A nanobody against an immunoglobulin domain

This site on a mammalian immunoglobulin domain-containing protein poses a problem of mixed chemistry. Strands bearing greasy side chains run beside acidic loops, so a binder must cover hydrocarbon while finding partners for charges that would otherwise sit comfortably in water.

The target: MVSAVLSLLCLGLCLGSEDEMKNEKLPKPHLRALPGSEIERHSNVTFQCQSEVQNATFMLGKLQDSGYKQEQNTVGQHAEFLLVDLDPEDAGQYFCAYRTMASHEWSEKSDHLQLTVTDNLDGGRGSPPAKK

The starting nanobody: QVQLAESGGGLVQAGGSLRLSCAASGRTDSLFYMGWFRQAPGKERDFVAGINISSGSTYYADSVKGRFTITRDNYKNTLYLQMDSLKPEDTAVYYCKGSYIDSSIGITNKVWGQGTLVTVSS

Co-folded model of the target and the binder:
């Protein structure tokens, strides 16, 4: 008796939630880089993608590189993507998105985050012209 | 998970040509980028050429544009570097690099070959 009632209520709530999620635009997540977005060559960076929903699949993508895509399921509201031993080819604009079980479509993309990888041991931004 | 093996290095006179090969094995479907880097004695490892696996787009360091050609054989999972008009400053150990996604832990990582020596004499 109680089990059947709870099942009907759960089914009703699940159906309502699915319809609502299908009609709503999923808000974009927030992407940030740790320890920052300007990283020395051979260092690591962690991208954190944060949403307002739980139990989502997150993805990390890169502009102009459609073959670059990482996915991660999580029970929380964020995912972390570790990029190891950075080189200049890792530089570029990254974004993330998420999807839920109710929506099979990705949310809007996060704001793009420019990753810069420096290999300059002189601490300069290129060679200044010889002067004086 | 992914292993890379270079071959084709050797001694060549200036103006000559060499073709380097890099055979990929293991979880090669996780690769999204491959490239060639080189390290001259006392220098840092420098980018030479790269290829995006899905798009086929190629990239070259300015110092090798027009002389070197990167290609990949999709069926053999083998990356090639054709090096023409070689100069003594091209002398270096050449490394094949692969960038891959370990989907089990959500990590983008790199794998390197052991290197192959190219010596260009004048």
């Amino acid at each position: 008796m109680v089990s059947a009632v709870l099942s009907l209520l759960c089914l009703g709530l699940c159906l309502g939630s699915e319809d609502e999620m299908k009609n709503e635009k999923l808000p974009k997540p927030h992407l940030r880089a740790l320890p920052g977005s300007e990283i020395e060559r051979h260092s690591n960076v962690t991208f954190q993608c944060q949403s307002e929903v739980q139990n989502a699949t997150f993805m990390l993508g890169k502009l102009q590189d459609s073959g670059y895509k990482q996915e991660q399921n999580t029970v929380g509201q964020h995912a972390e993507f570790l990029l190891v031993d950075l080189d200049p080819e890792d530089a570029g604009q990254y974004f993330c998105a998420y999807r839920t079980m109710a929506s099979h479509e990705w949310s809007e993309k996060s704001d793009h985050l420019q990753l810069t990888v420096t290999d300059n041991l002189d601490g300069g931004r290129g060679s200044p012209p010889a002067k004086k | 998970q992914v292993q890379l093996a270079e071959s084709g290095g050797g001694l060549v006179q200036a103006g000559g040509s060499l073709r380097l090969s890099c055979a990929a094995s293991g979880r090669t479907d996780s690769l999204f980028y491959m490239g060639w880097f080189r390290q001259a004695p006392g220098k840092e490892r420098d980018f030479v050429a790269g290829i995006n696996i899905s798009s086929g787009s190629t990239y070259y360091a300015d110092s090798v544009k027009g002389r070197f050609t990167i290609t990949r054989d999709n069926y053999k999972n083998t990356l090639y570097l054709q090096m023409d008009s070689l100069k003594p400053e091209d002398t270096a150990v050449y490394y094949c690099k692969g960038s891959y996604i370990d989907s089990s832990i959500g990590i983008t990582n790199k794998v390197w070959g052991q290197g192959t020596l190219v010596t260009v004499s004048s």

Structures and outcomes are computed rather than measured, with each swap's effect inferred from how a prediction rates the interface. Numbering is sequential along each chain, not by an antibody scheme. Each round makes one swap in the running best, at first the starting nanobody, and is compared with it.

1. Does S to H at position 54, in CDR2, disrupt association with the target? Result: No, predicted association improves. Serine hydrogen-bonds to the backbone of target G67, whereas histidine rests against that residue. A ring may cover this exposed glycine better. H54 joins the running best.

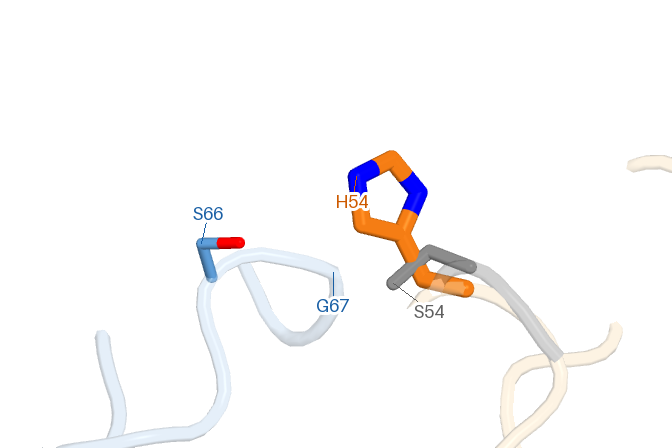
S to H at 54 near target S66 and G67, with the old side chain gray, the new orange and target residues blue. Each close-up shows one of several predicted models, with close polar atoms joined by dashes; only those that persist from model to model count as bonds in the text.

2. Would you expect I to V at position 107, in CDR3, to loosen the binder's hold? Result: No, the modelled hold is about the same. Both side chains lean on target L82, so isoleucine's extra carbon seems dispensable. I107 stays.

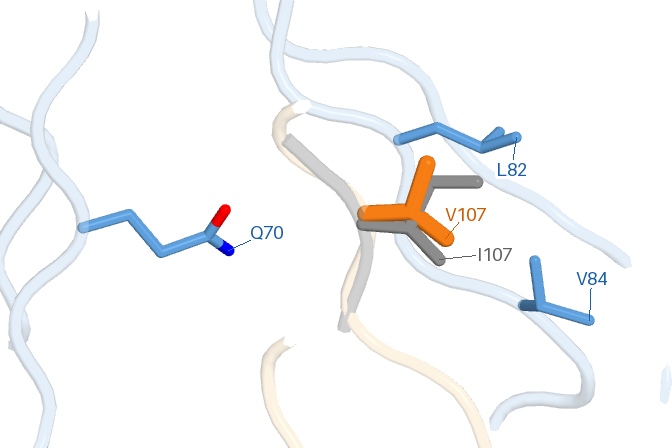
I to V at 107, with target Q70, L82 and V84.

3. Would F to L at position 32, in CDR1, be worth keeping? Result: No, predicted binding declines. Leucine still meets target Y68, and binder Y33 gains hydrogen bonds to target K62 and D65. Even so, a flat ring probably suits Y68 better. F32 stays.

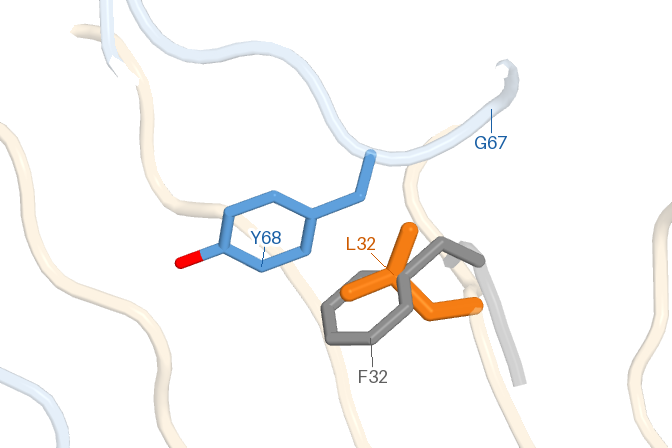
F to L at 32, with target G67 and Y68.

4. Does N to S at position 109, in CDR3, disrupt association? Result: Yes, severely, in the prediction. Asparagine lies against target V84, but with serine the binder finds no reliable placement. Serine may be too short to support this stretch. N109 stays.

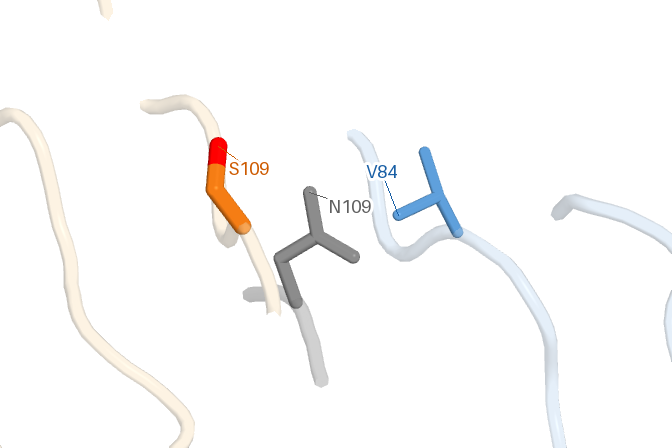
N to S at 109, with target V84.

5. Would you expect Y to R at position 33, in CDR1, to loosen the hold? Result: No, the computed hold tightens. Arginine keeps tyrosine's contact with target E89 and adds a salt bridge to D65, despite nearing the target's positive K62. Binder Y59 gains a hydrogen bond to E89, while binder N52 loses its bond to D65. Positive charge plausibly suits this acidic patch. R33 is carried forward.

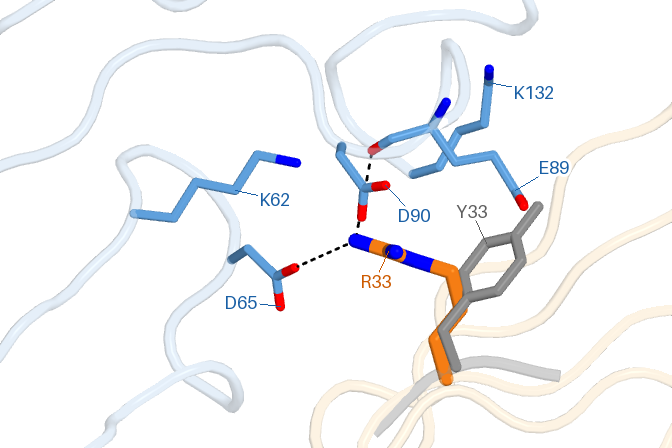
Y to R at 33, with target K62, D65, E89 and D90.

6. Is I to E at position 101, in CDR3, worth adopting? Result: No, predicted binding falls sharply. Isoleucine nestles against target Y68 and Q70; glutamate leaves the complex without a dependable arrangement. Burying a charge here is probably costly. I101 stays.

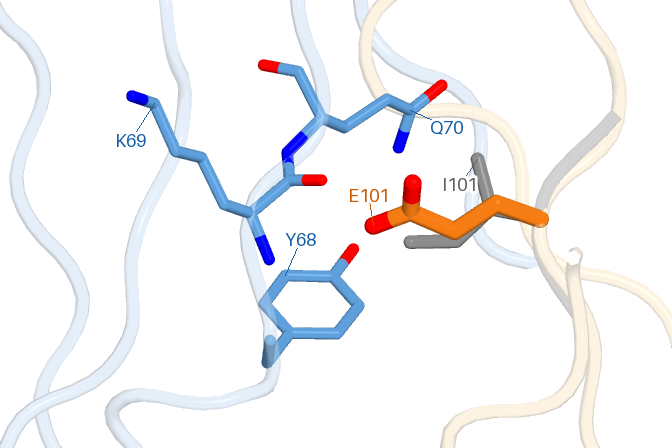
I to E at 101, laid onto the earlier design's pose, with target Y68, K69 and Q70.

7. Does I to L at position 101 disrupt association? Result: Yes, modelled association is much weaker. Leucine keeps the contact with target Q70 but loses Y68. The two side chains are isomers, so shape appears to matter beyond greasiness. I101 stays.

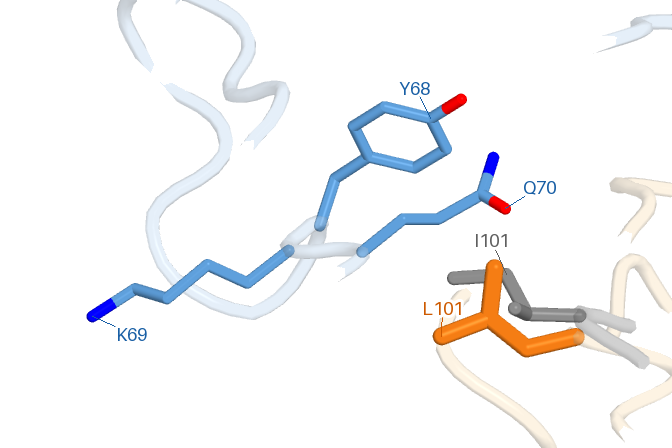
I to L at 101, with target Y68, K69 and Q70.

8. Would you expect T to Q at position 108, in CDR3, to loosen the hold? Result: No, it is predicted to tighten. Glutamine preserves the backbone pairing with target L82 and V84, the hydrogen bond to Y68 and the contact with L83. It trades a hydrogen bond to target Q70 for one to D90, and that longer reach may explain the gain. Binder K110 shifts its salt bridge from target D90 to D85, and binder R33 loses its bridge to D65. Q108 joins the running best.

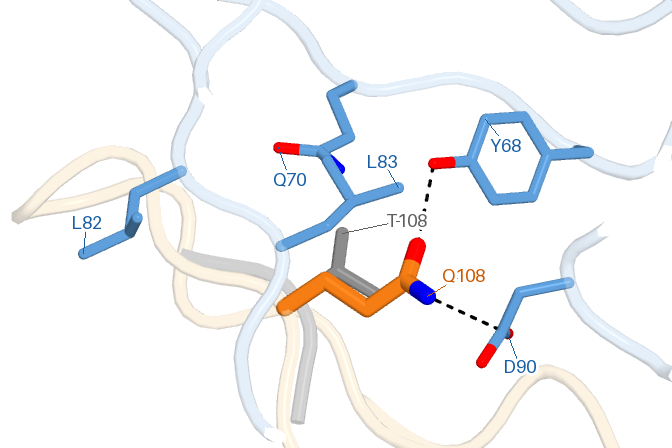
T to Q at 108, with target Y68, Q70, L82, L83 and D90.

9. Would I to F at position 107 be worth keeping? Result: No, computed binding declines. Phenylalanine touches target V84 as well as L82, and its backbone hydrogen-bonds to Q70, but binder K110 loses its salt bridge to target D85. The bulk may unsettle the loop. I107 stays.

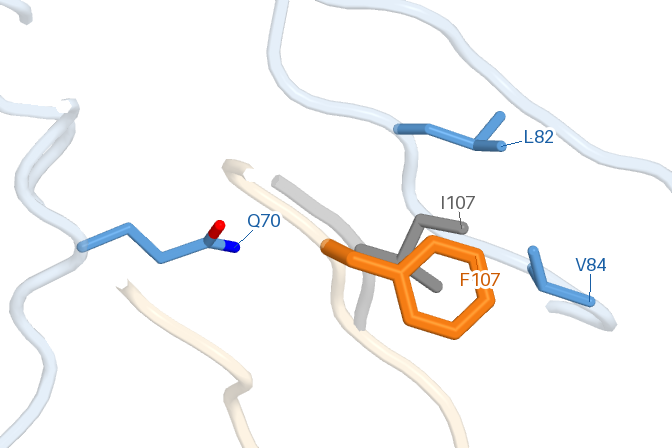
I to F at 107, with target Q70, L82 and V84.

10. Does S to N at position 103, in CDR3, disrupt association? Result: No, predicted association is essentially unaffected. Serine only grazes target E71, while asparagine settles against it and bonds to its backbone. That bond may merely replace one with water. S103 stays.

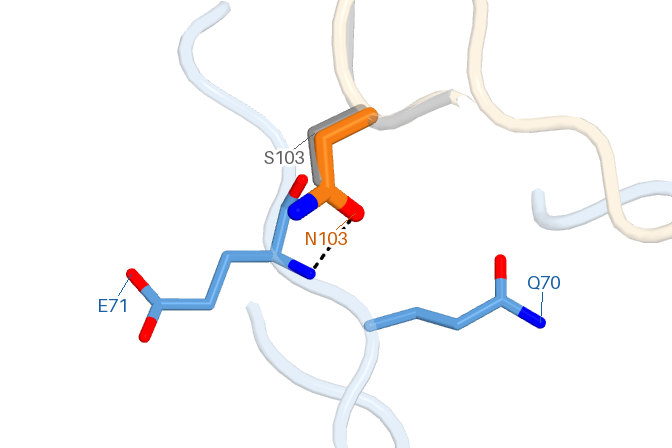
S to N at 103, with target Q70 and E71.

11. Would you expect N to D at position 109 to loosen the hold? Result: No, the modelled hold tightens. Aspartate lies against target V84 just as the similarly shaped asparagine does, and binder N52 now touches target D65. The contacts do not explain why the charge helps. D109 is carried forward.

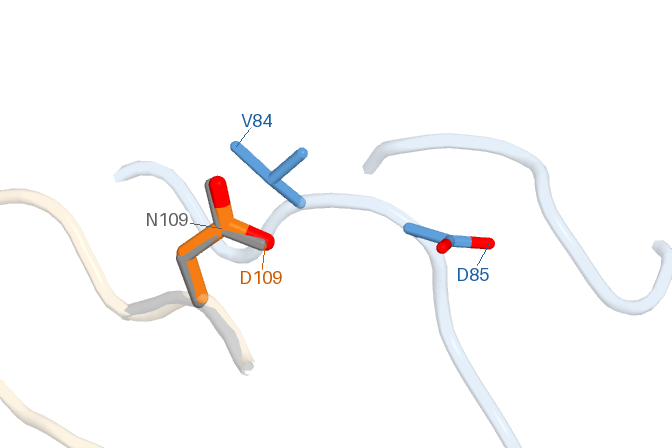
N to D at 109, with target V84 and D85.

12. Is F to K at position 32 worth adopting? Result: No, predicted binding drops steeply. Lysine gives up the contact with target Y68 and finds no lasting partner. The binder shifts, and its F47 and Y59 lose interactions with target E89. As in round 3, the ring seems important. F32 stays.

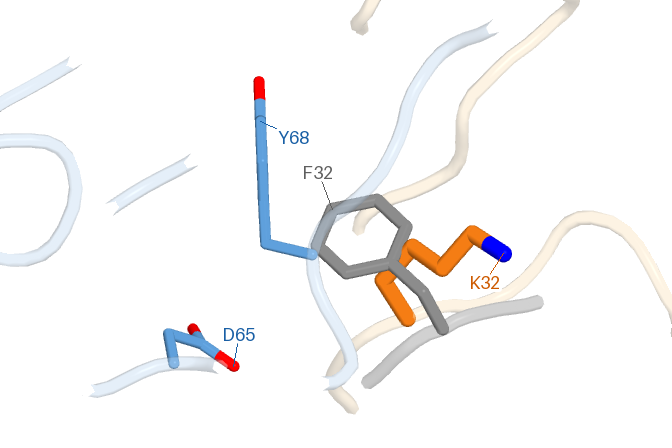
F to K at 32, with target D65 and Y68.

13. Does G to K at position 50, in CDR2, disrupt association? Result: Yes, computed association weakens. Glycine only brushes target E89, whereas lysine forms a salt bridge with it. However, binder F47 and Y59 lose interactions with E89, and binder N52 no longer rests on target D65. Lysine may crowd its neighbours. G50 stays.

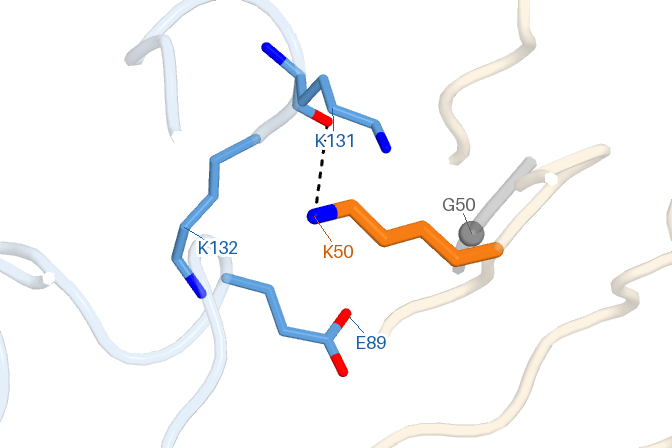
G to K at 50, with target E89, K131 and K132.

14. Would you expect R to T at position 33 to loosen the hold? Result: Yes, the predicted hold loosens greatly. By now arginine lies along target E89, bonds to its backbone and forms a salt bridge with D90. Threonine offers only a hydrogen bond to E89, and the binder's F47 and Y59 interactions there lapse. Both reach and charge probably count. R33 stays.

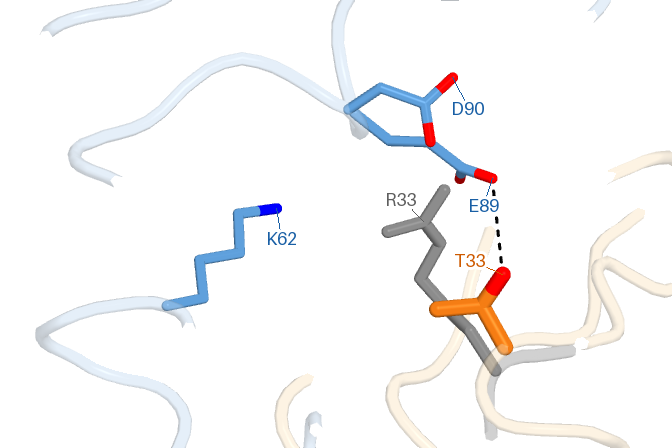
R to T at 33, with target K62, E89 and D90.

15. Would G to Y at position 50 be worth keeping? Result: No, modelled binding declines. Tyrosine presses against target E89, but costs the same binder F47, N52 and Y59 interactions as lysine. Such different side chains doing similar harm suggests a shortage of room. G50 stays.

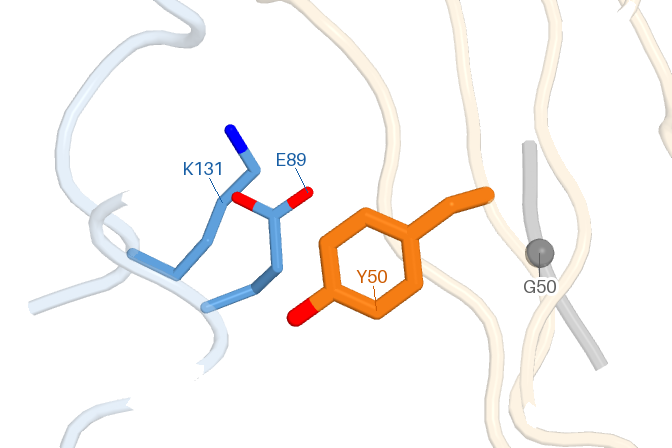
G to Y at 50, with target E89 and K131.

16. Does I to A at position 101 disrupt association? Result: Yes, predicted association weakens. Alanine keeps target Q70 but loses Y68, and binder K110 trades its salt bridge with target D87 for one with D90. Losing Y68 probably hurts, though the contacts do not explain why leucine's penalty is larger. I101 stays.

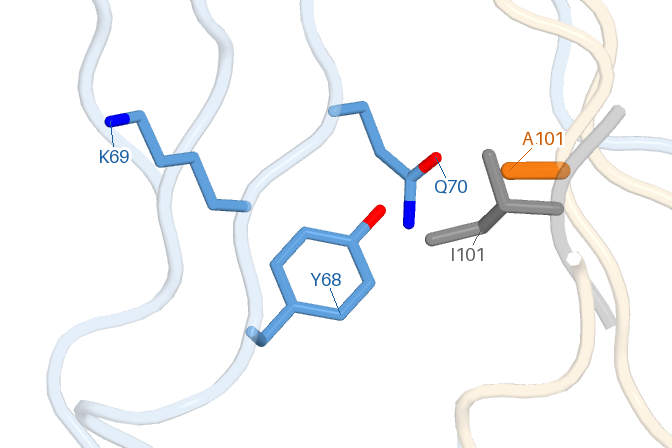
I to A at 101, with target Y68, K69 and Q70.

17. Would you expect D to S at position 109 to loosen the hold? Result: Yes, the computed hold is far looser. Serine scarcely reaches target V84, where aspartate sits snugly, and the binder shifts. Together with round 4, this suggests a need for the larger shape that asparagine and aspartate share. D109 stays.

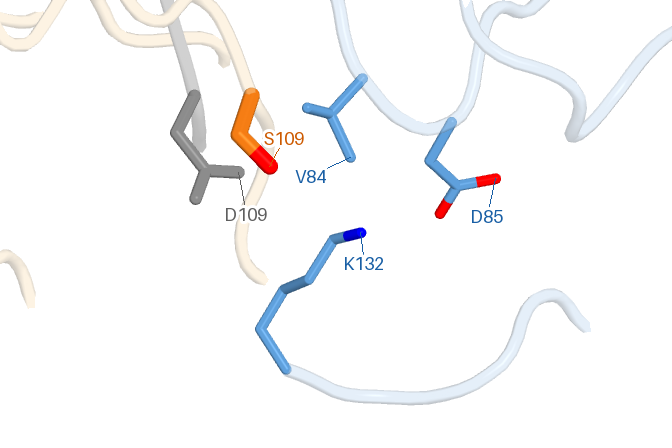
D to S at 109, with target V84, D85 and K132.

18. Is R to D at position 33 worth adopting? Result: No, predicted binding deteriorates badly. Arginine's links to target E89 and D90 give way to a complex that cannot be placed with confidence. Aspartate is probably repelled by those acids. R33 stays.

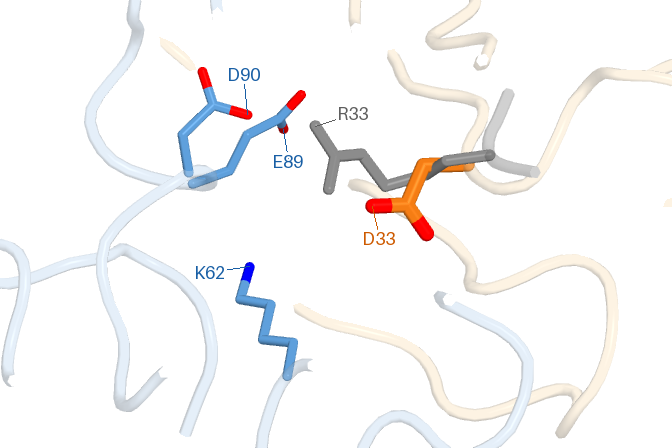
R to D at 33, with target K62, E89 and D90.

The overall best comes from round 11 and carries R33, H54, Q108 and D109. It is predicted to bind far better than the start, with a confidently modelled interface.

Its sequence: QVQLAESGGGLVQAGGSLRLSCAASGRTDSLFRMGWFRQAPGKERDFVAGINIHSGSTYYADSVKGRFTITRDNYKNTLYLQMDSLKPEDTAVYYCKGSYIDSSIGIQDKVWGQGTLVTVSS

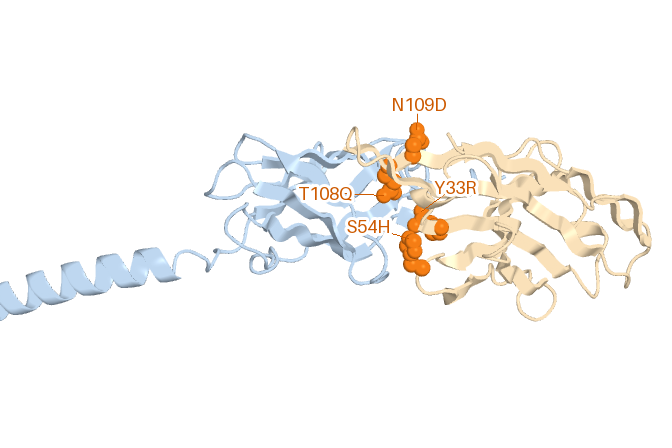
The final complex, with the target pale blue, the binder pale orange and side chains that differ from the start as orange spheres.

What does this target want? The predictions favor a CDR3 that pairs its backbone with the target's L82 to V84 strand. Along that loop, they prefer a modest branched side chain at binder 107, a glutamine at 108 reaching target Y68 and D90, and aspartate at 109 against V84. Around target Y68, they favor phenylalanine at binder 32 and isoleucine at 101, with histidine at 54 covering neighbouring G67.

For the acidic loop, they favor a long, positive arginine at binder 33, facing target E89 and D90. Binder K97 and K110 also form salt bridges with this loop, though neither is varied here. Glycine at binder 50 appears to leave room for F47 and Y59 to meet target E89.

The predictions argue against bulk at binder 50 or 107, serine at 109, short or acidic side chains at 33, and charged or reshaped side chains at 32 and 101. They give little reward for a new contact that displaces existing ones.